The target is competence protein ComFB from Gammaproteobacteria.

Target sequence: MILDNIHNHFENLVCEEIQRYQAKQGKTFSDHALEDVACLALNHLPARYVRHSVDIAFYLTPKEHADMDQQVSDAVAVAFDLVVLHPHQD

Starting nanobody (VHH), numbered sequentially along the chain: QVQLVETGGGLVQAGGSLRLSCATSGFLSDFNRAGWYRQAPGKERELVASISRRGRTVYADSVKGRFTISRDNAKNTISLEMNSLKPDDTAVYYCNIVDRYDAGEDNWGQGTQVTVSS

Predicted structure:
């Protein structure tokens, strides 16, 4: 399928940010809670579909990279607050 | 080492209003999240409201529509406007402006007491 070889680059950035954020924590979140965080963050971020992640590195300026990183950091931090305040029942 | 000073607490009757302020020693624009927390006697400290670096706000359901968080980067302050106060809002209120997951350096001030009488 033609969609099998494309991805939203923000998925990678969100995954990396969640790992960084969780590594700083004194408590463990369940896999379902982390999936909720990822969904909340990604649904707030714009779409950035690519075939190859290295294309982002070559096409964007340092300012554009910093802005993407800030958008991701902001979205993930808000998503964790939302999950903490509104936990799902599993 | 960011220092935090909470002010604006006090005794108020139900239905009243208060405005809490948090002065910070660091540049507020350097932090991802700022938030107000509260702790009532015998309860755990809970998040009340938070505001992101880009201005997104999150509220606990119990305060949504009554409380408003704001930040003023020029003054390095975070504010919590509290309206329609209820006795259940009685607690010590704390601000925090670091990433809450910076585990080595959770800096909590003394807080400010809010007491809502019926």
């Amino acid at each position: 399928m033609i969609l099998d070889n494309i991805h939203n680059h923000f998925e990678n950035l969100v995954c990396e940010e969640i790992q960084r954020y969780q590594a700083k924590q004194g408590k463990t979140f369940s896999d379902h809670a982390l999936e909720d965080v990822a969904c909340l963050a990604l649904n707030h971020l714009p779409a950035r579909y690519v075939r190859h992640s290295v294309d982002i590195a070559f096409y964007l300026t340092p300012k554009e990279h910093a802005d993407m990183d800030q958008q991701v950091s902001d979205a993930v931090a808000v998503a964790f607050d939302l999950v903490v305040l509104h936990p799902h029942q599993d | 080492q960011v220092q935090l000073v909470e002010t604006g607490g006090g005794l108020v009757q139900a239905g009243g209003s208060l405005r809490l302020s948090c002065a910070t020693s660091g540049f507020l624009s350097d932090f991802n999240r700022a938030g107000w927390y509260r702790q009532a006697p015998g309860k755990e400290r809970e998040l009340v409201a938070s505001i992101s670096r880009r201005g997104r706000t999150v509220y606990a359901d119990s305060v949504k529509g009554r409380f408003t968080i704001s930040r003023d980067n020029a003054k390095n302050t975070i504010s919590l406007e509290m309206n329609s106060l209820k006795p259940d809002d009685t607690a010590v209120y704390y601000c925090n402006i670091v990433d809450r997951y910076d585990a080595g350096e959770d800096n909590w001030g003394q807080g400010t007491q809010v007491t809502v009488s019926s």

Nothing here is measured: every structure and every effect on binding is a computed prediction.

## Candidate 1: Arg56→Asp, Arg100→Pro

Following Arg56→Asp and Arg100→Pro, the binder's predicted affinity decreases relative to the starting design, the first incumbent. In CDR2, Arg56 hydrogen-bonds to target His44 and lies against both it and Val78, while Arg100 in CDR3 has no stable partner. The variant cannot be placed reliably on the target, and neither substitution can be blamed alone.

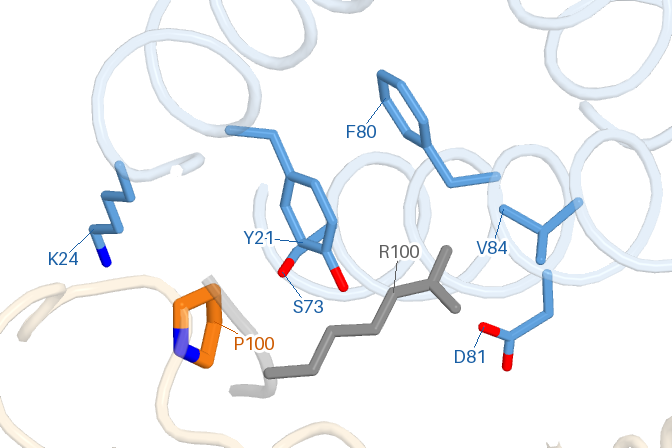
Arg100→Pro is shown near target Tyr21, Lys24 and Ser73, with the old side chain gray, the new one orange and target residues blue. The close-ups each come from a single predicted structure, whose polar contacts are dashed; the text counts only contacts that most of the models share.

## Candidate 2: Arg33→Ile

With Arg33→Ile, the binder is predicted to grip the target less well. Arg33 in CDR1 forms a salt bridge with target Asp81 and rests along the helix at Ala77, Val78 and Asp81. The variant's placement is uncertain, but isoleucine has neither the charge nor the reach to reproduce that bridge.

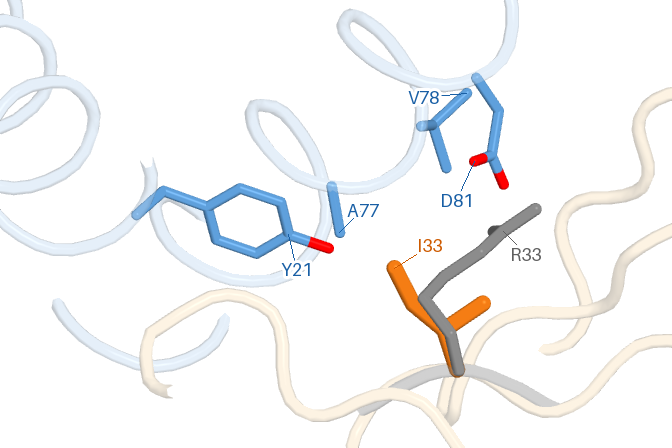
Arg33→Ile is shown with target Tyr21, Ala77, Val78 and Asp81.

## Candidate 3: Arg56→Glu

The Arg56→Glu variant's modelled engagement with the target fades, and no dependable binding geometry emerges. This time position 56 is tested alone. Beyond removing arginine's contacts with target His44 and Val78, the substitution would put a carboxylate near target Asp74, so repulsion is a plausible contributor.

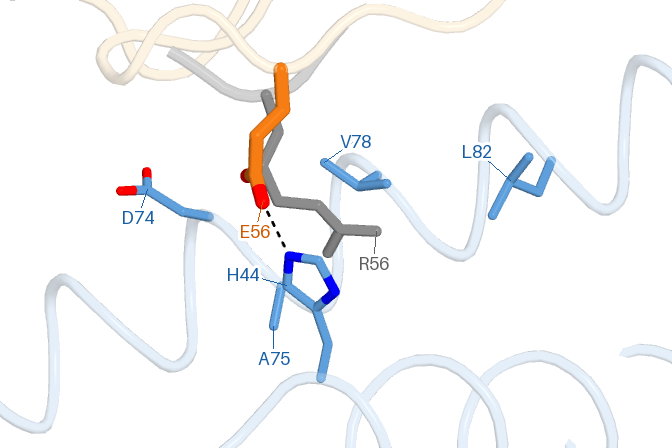
Arg56→Glu appears beside target His44, Asp74 and Val78.

## Candidate 4: Arg33→Ala, Arg53→Lys, Tyr101→Ser, Ala103→Phe

Swapping in Arg33→Ala, Arg53→Lys, Tyr101→Ser and Ala103→Phe is expected to leave a weaker binder. In the incumbent, Arg53 hydrogen-bonds to target Gln70, and Tyr101 leans on target Lys24, which Ala103 only grazes. The new contacts are unresolved. Alanine at 33 cannot bridge to target Asp81, making it a reasonable suspect among the four.

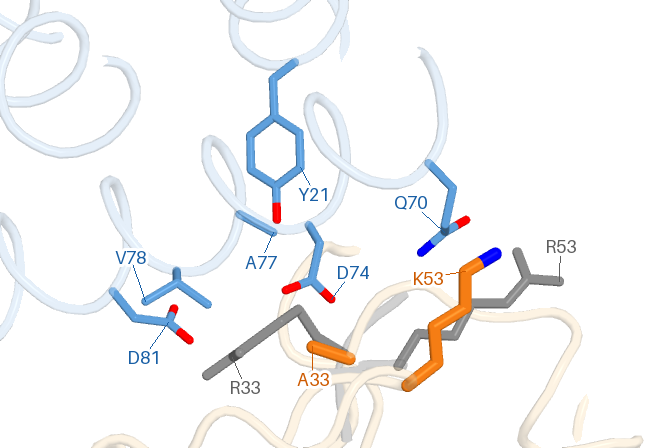
Arg33→Ala and Arg53→Lys are shown with target Gln70, Asp74, Ala77 and Asp81.

## Candidate 5: Arg56→Leu, Tyr101→Glu

After Arg56→Leu and Tyr101→Glu, computed affinity is roughly maintained, and the incumbent stays. Leu56 keeps the nonpolar contact with target Val78 but gives up His44. Glu101 only brushes target Lys24 and forms no salt bridge. The hydrogen bond to target His44 thus appears dispensable, at least in this pairing.

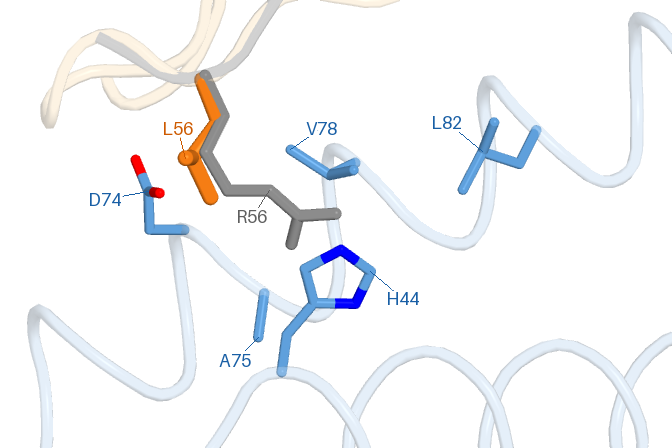
Arg56→Leu is drawn with target His44, Asp74 and Val78.

## Candidate 6: Arg56→Leu, Tyr101→Arg

With Arg56→Leu and Tyr101→Arg, the predicted grip is worse than the incumbent's, and the binder has no clear placement. Only position 101 differs from candidate 5, so glutamate suits it better than arginine in this background. Repulsion from target Lys24, the original tyrosine's partner, could explain the difference.

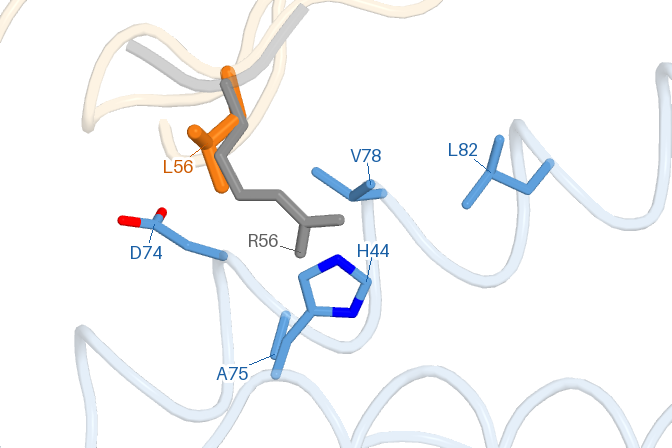
Arg56→Leu is shown among target His44, Val78 and Leu82.

## Candidate 7: Ser52→Ile, Val58→Leu, Tyr59→Phe, Tyr101→Asp

For the variant carrying Ser52→Ile, Val58→Leu, Tyr59→Phe and Tyr101→Asp, engagement is predicted to fade. In the incumbent, Ser52 hydrogen-bonds to target Asp74, Val58 sits against target Asp81 and Leu82, Tyr59 skims target Leu85, and Tyr101 meets target Lys24. Losing the hydroxyl at 52 or adding bulk at 58 may matter, but no trustworthy structure is available to tell.

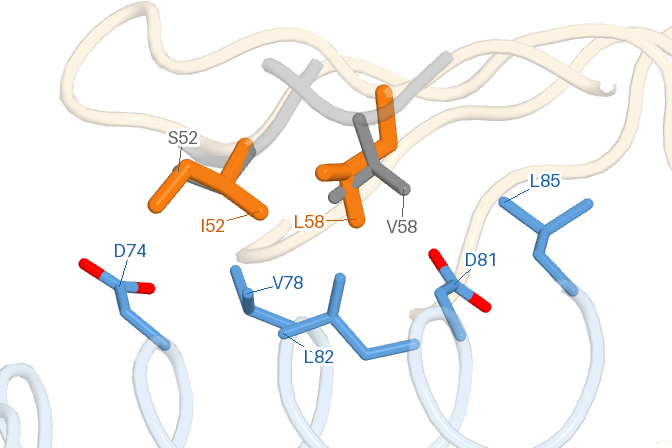
Val58→Leu and Ser52→Ile appear with target Asp74, Asp81, Leu82 and Leu85.

## Candidate 8: Arg33→Val

Introducing Arg33→Val is expected to weaken binding, and it leaves the binding geometry uncertain. Like isoleucine, valine is branched and uncharged. Hydrophobic character near target Ala77 and Val78 seems a poor replacement for a long side chain that pairs with target Asp81.

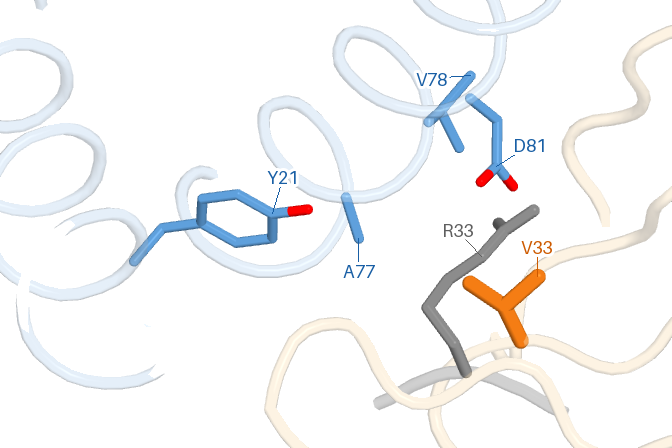
Arg33→Val is shown with target Ala77, Val78 and Asp81.

## Candidate 9: Asp99→Ile, Glu105→Pro

Following Asp99→Ile and Glu105→Pro, predicted affinity increases, and this candidate becomes the incumbent. Asp99 only grazes target Lys24, and Glu105, Ile99 and Pro105 all lack a stable target contact. The gains appear nearby in CDR3: Val98 now meets target Lys24, Arg100 rests on target Ser73, and Asp102 makes a backbone hydrogen bond to target Lys24. Removing two acids and adding a rigid proline may reshape the loop, though their shares cannot be separated.

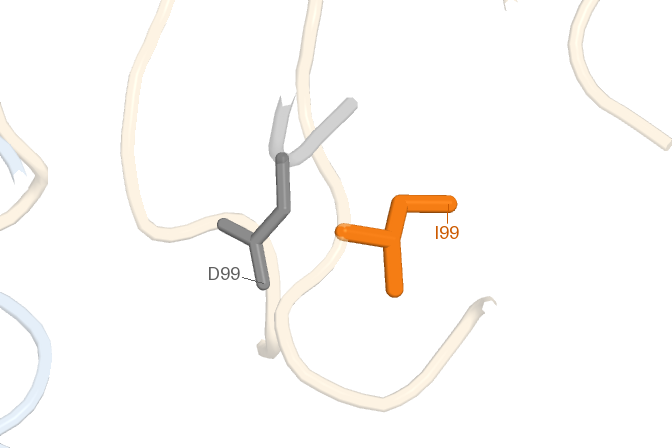
Asp99→Ile is shown with no target residue close enough to draw.

## Candidate 10: Val58→Ile

With Val58→Ile, the binder's modelled grip is far worse. The incumbent's Val58 fits against target Asp81, Leu82 and Leu85, and isoleucine adds just one methylene group. So large a penalty suggests little spare room against this helix, although the variant is too poorly placed to confirm a clash.

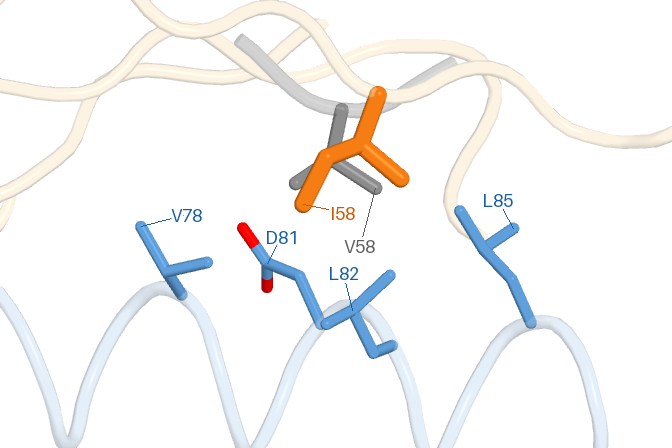
Val58→Ile is drawn with target Val78, Asp81, Leu82 and Leu85.

## Candidate 11: Asn32→Asp

The Asn32→Asp variant's predicted engagement intensifies, making it the new incumbent. This CDR1 position trades a hydrogen bond to target Ser73 for a salt bridge with target Arg20. Elsewhere in the binder, Val98 gains contact with target Tyr21, and Arg100 stops packing against target Ser73. Since the side chain hardly changes in size, charge is the likely cause, apparently outweighing the closeness of acidic target Glu17.

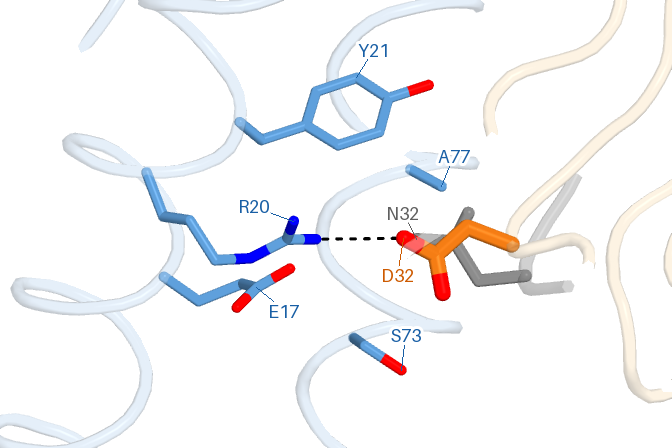
Asn32→Asp appears with target Glu17, Arg20, Tyr21 and Ser73.

## Candidate 12: Ser50→Thr, Arg54→Gly, Val98→Thr, Asp102→Thr

Swapping in Ser50→Thr, Arg54→Gly, Val98→Thr and Asp102→Thr is expected to leave an about equally good binder, so none is carried forward. Thr50 keeps the hydrogen bond to target Asp81 and adds packing. Gly54 loses side-chain contact with target Asp74 but keeps the backbone hydrogen bond. Thr98 still lies against target Tyr21 and Lys24, and Thr102 supplements its backbone bond to that lysine with further hydrogen bonding. Binder Arg33 also gains contact with target Tyr21 and Asp81, yet these additions bring no clear net benefit.

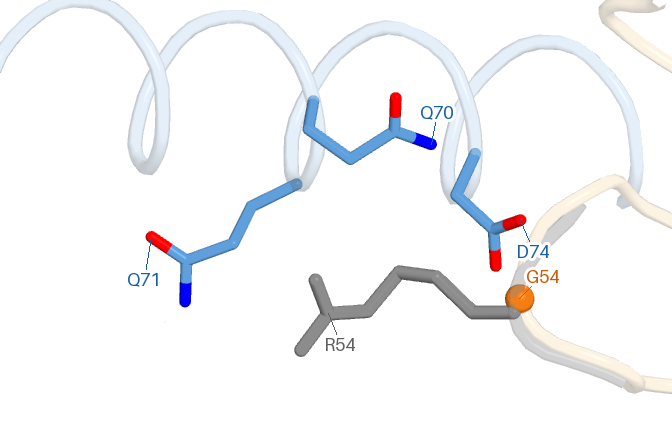
Arg54→Gly is shown with target Gln70, Gln71 and Asp74.

## Candidate 13: Arg56→Ile, Ala103→Asp

After Arg56→Ile and Ala103→Asp, computed affinity falls below the incumbent's. Ile56 retains target Val78 but loses His44, and Asp103 gives up alanine's faint contact with target Lys24. Leucine makes the same trade at 56 in candidate 5 without a net penalty, so the contacts do not fully explain this result.

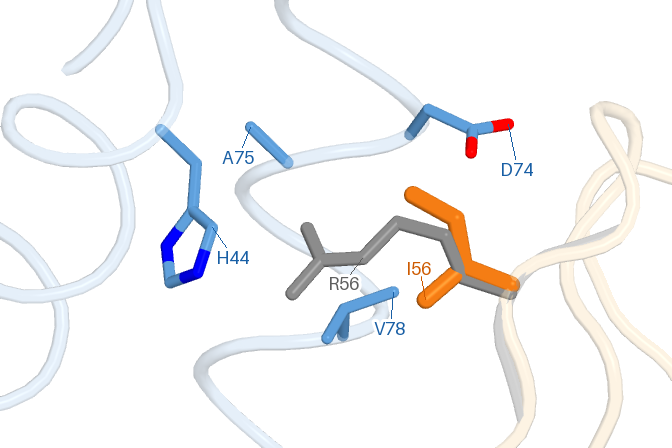
Arg56→Ile is drawn beside target His44, Asp74 and Val78.

## Candidate 14: Asp32→Gly

With Asp32→Gly, the binder is predicted to hold the target less firmly. Glycine has no lasting target contact, so the salt bridge to target Arg20 disappears. Like-charge approaches also vanish, between Asp32 and target Glu17 and between binder Arg100 and target Arg20. That relief does not compensate, which supports the value of an acid at 32.

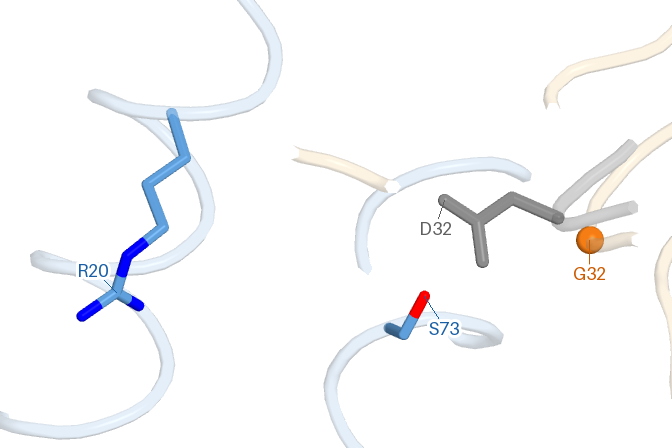
Asp32→Gly is shown with target Arg20 and Ser73.

## Candidate 15: Val58→Ile, Arg100→Leu, Asp102→Pro, Asp106→Glu

With Val58→Ile, Arg100→Leu, Asp102→Pro and Asp106→Glu together, modelled engagement fades sharply, and no reliable complex emerges. The incumbent's Arg100 forms a salt bridge with target Glu17 and hydrogen-bonds to target Ser73, which a leucine side chain cannot do. Proline may disturb the backbone bond from position 102 to target Lys24, a residue Asp106 hardly reaches. However, Val58→Ile is very costly alone in candidate 10, so the CDR3 substitutions cannot be judged.

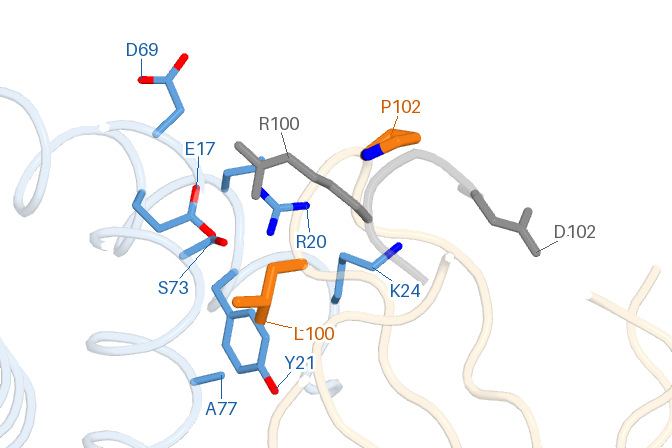
Arg100→Leu and Asp102→Pro appear with target Glu17, Arg20, Lys24 and Ser73.

## Candidate 16: Ser52→Leu, Arg54→Lys

Introducing Ser52→Leu and Arg54→Lys is expected to leave a far weaker binder, with no well-defined placement. Both positions face target Asp74 in the incumbent: Ser52 hydrogen-bonds to it, and Arg54 adds a backbone bond and packing. Because position 54 tolerates glycine in candidate 12, the likelier cause is leucine, which brings bulk and no hydroxyl toward the carboxylate.

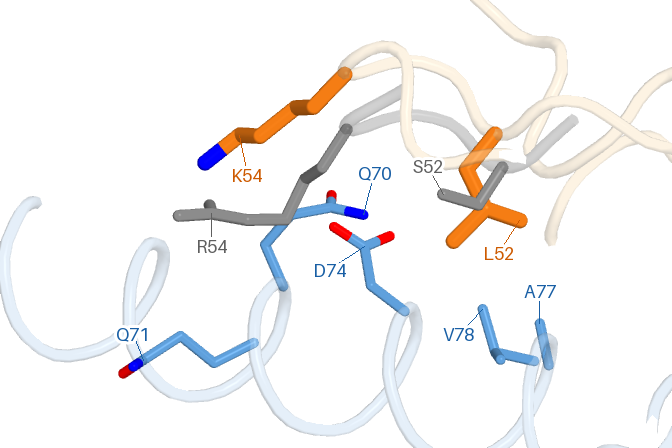
Arg54→Lys and Ser52→Leu are shown with target Gln70, Asp74 and Val78.

## Candidate 17: Arg33→Lys

After Arg33→Lys, computed affinity decreases, and the incumbent stays. Lys33 keeps the salt bridge to target Asp81, packs against that residue and adds a hydrogen bond to target Tyr21, but it no longer rests on target Ala77. Positive charge alone therefore seems insufficient. Arginine's broad, flat guanidinium group may fit this helix better than lysine's compact amine.

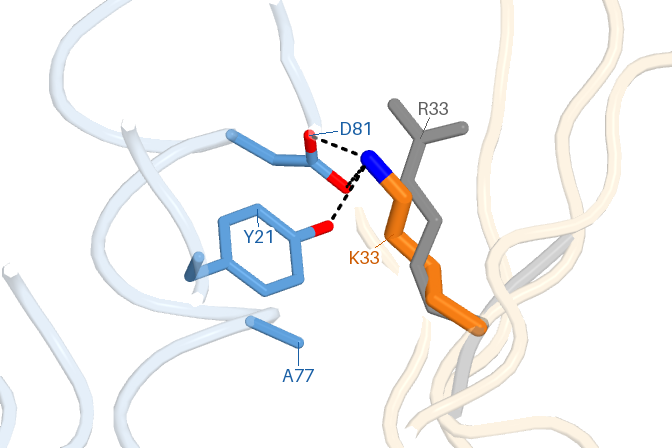
Arg33→Lys is drawn with target Tyr21, Ala77 and Asp81.

## Candidate 18: Ser52→Thr, Arg53→Gly, Arg54→Gly, Val98→Ile

With Ser52→Thr, Arg53→Gly, Arg54→Gly and Val98→Ile, the binder is predicted to grip the target better, and all four enter the incumbent. Thr52 keeps the hydrogen bond to target Asp74 and now also presses against it. Gly54 preserves its backbone bond to that aspartate, whereas Gly53 loses its own and only skims the surface. Ile98 retains valine's contacts with target Tyr21 and Lys24, and binder Asp32 gains a salt bridge to that lysine.

CDR2 seems to settle differently: Arg56 lets go of target His44, and Val58 exchanges target Leu82 for Val78. Glycine's flexibility and slightly fuller packing could both help, but no substitution is isolated.

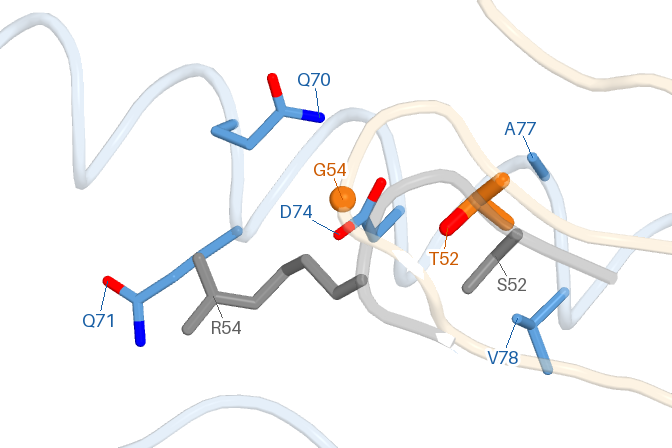
Arg54→Gly and Ser52→Thr appear with target Gln70, Asp74, Ala77 and Val78.

## The resulting design

Candidate 18 is the overall best, carrying Asn32→Asp, Ser52→Thr, Arg53→Gly, Arg54→Gly, Val98→Ile, Asp99→Ile and Glu105→Pro. It is predicted to bind far better than the starting design, with moderate confidence in the modelled interface.

Final sequence: QVQLVETGGGLVQAGGSLRLSCATSGFLSDFDRAGWYRQAPGKERELVASITGGGRTVYADSVKGRFTISRDNAKNTISLEMNSLKPDDTAVYYCNIIIRYDAGPDNWGQGTQVTVSS

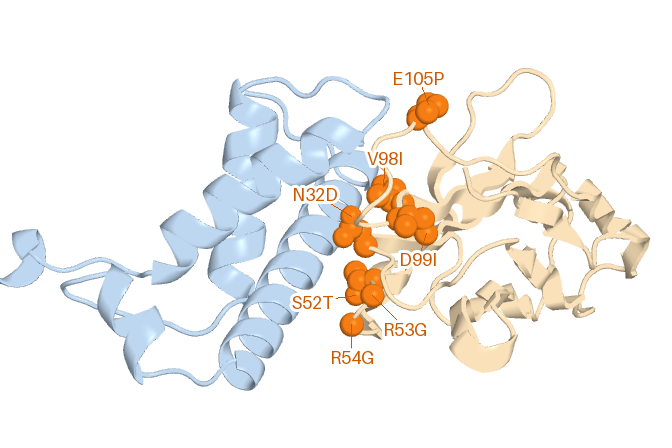
The whole final complex is shown with the target pale blue, the binder pale orange and the side chains that differ from the start as orange spheres.

The predictions favor a binder that meets the target helix bearing Asp74 and Asp81 with a positive charge and small hydrogen-bond donors. Position 33 is best served by arginine bridging to target Asp81, with binder Ser50 hydrogen-bonding to the same acid and framework Leu47 resting on target Asp81 and Leu85. Target Asp74 is met by serine or threonine at 52 and by the backbone at 54, where glycine suffices. Binder Arg56 and Val58 cover target Val78.

Toward target Arg20 and Lys24, the predictions favor aspartate at 32, which pairs with both. They also favor a β-branched side chain at 98 against target Tyr21 and Lys24, and a CDR3 whose backbone reaches that lysine, as it does with Ile99 and Pro105 present.

The clearest things to avoid are replacing Arg33, even with lysine, enlarging Val58, placing an acid at 56 and removing the acid at 32. Bulky nonpolar residues at 52 and arginine at 101 also look unfavorable in the models, though both appear only alongside other substitutions.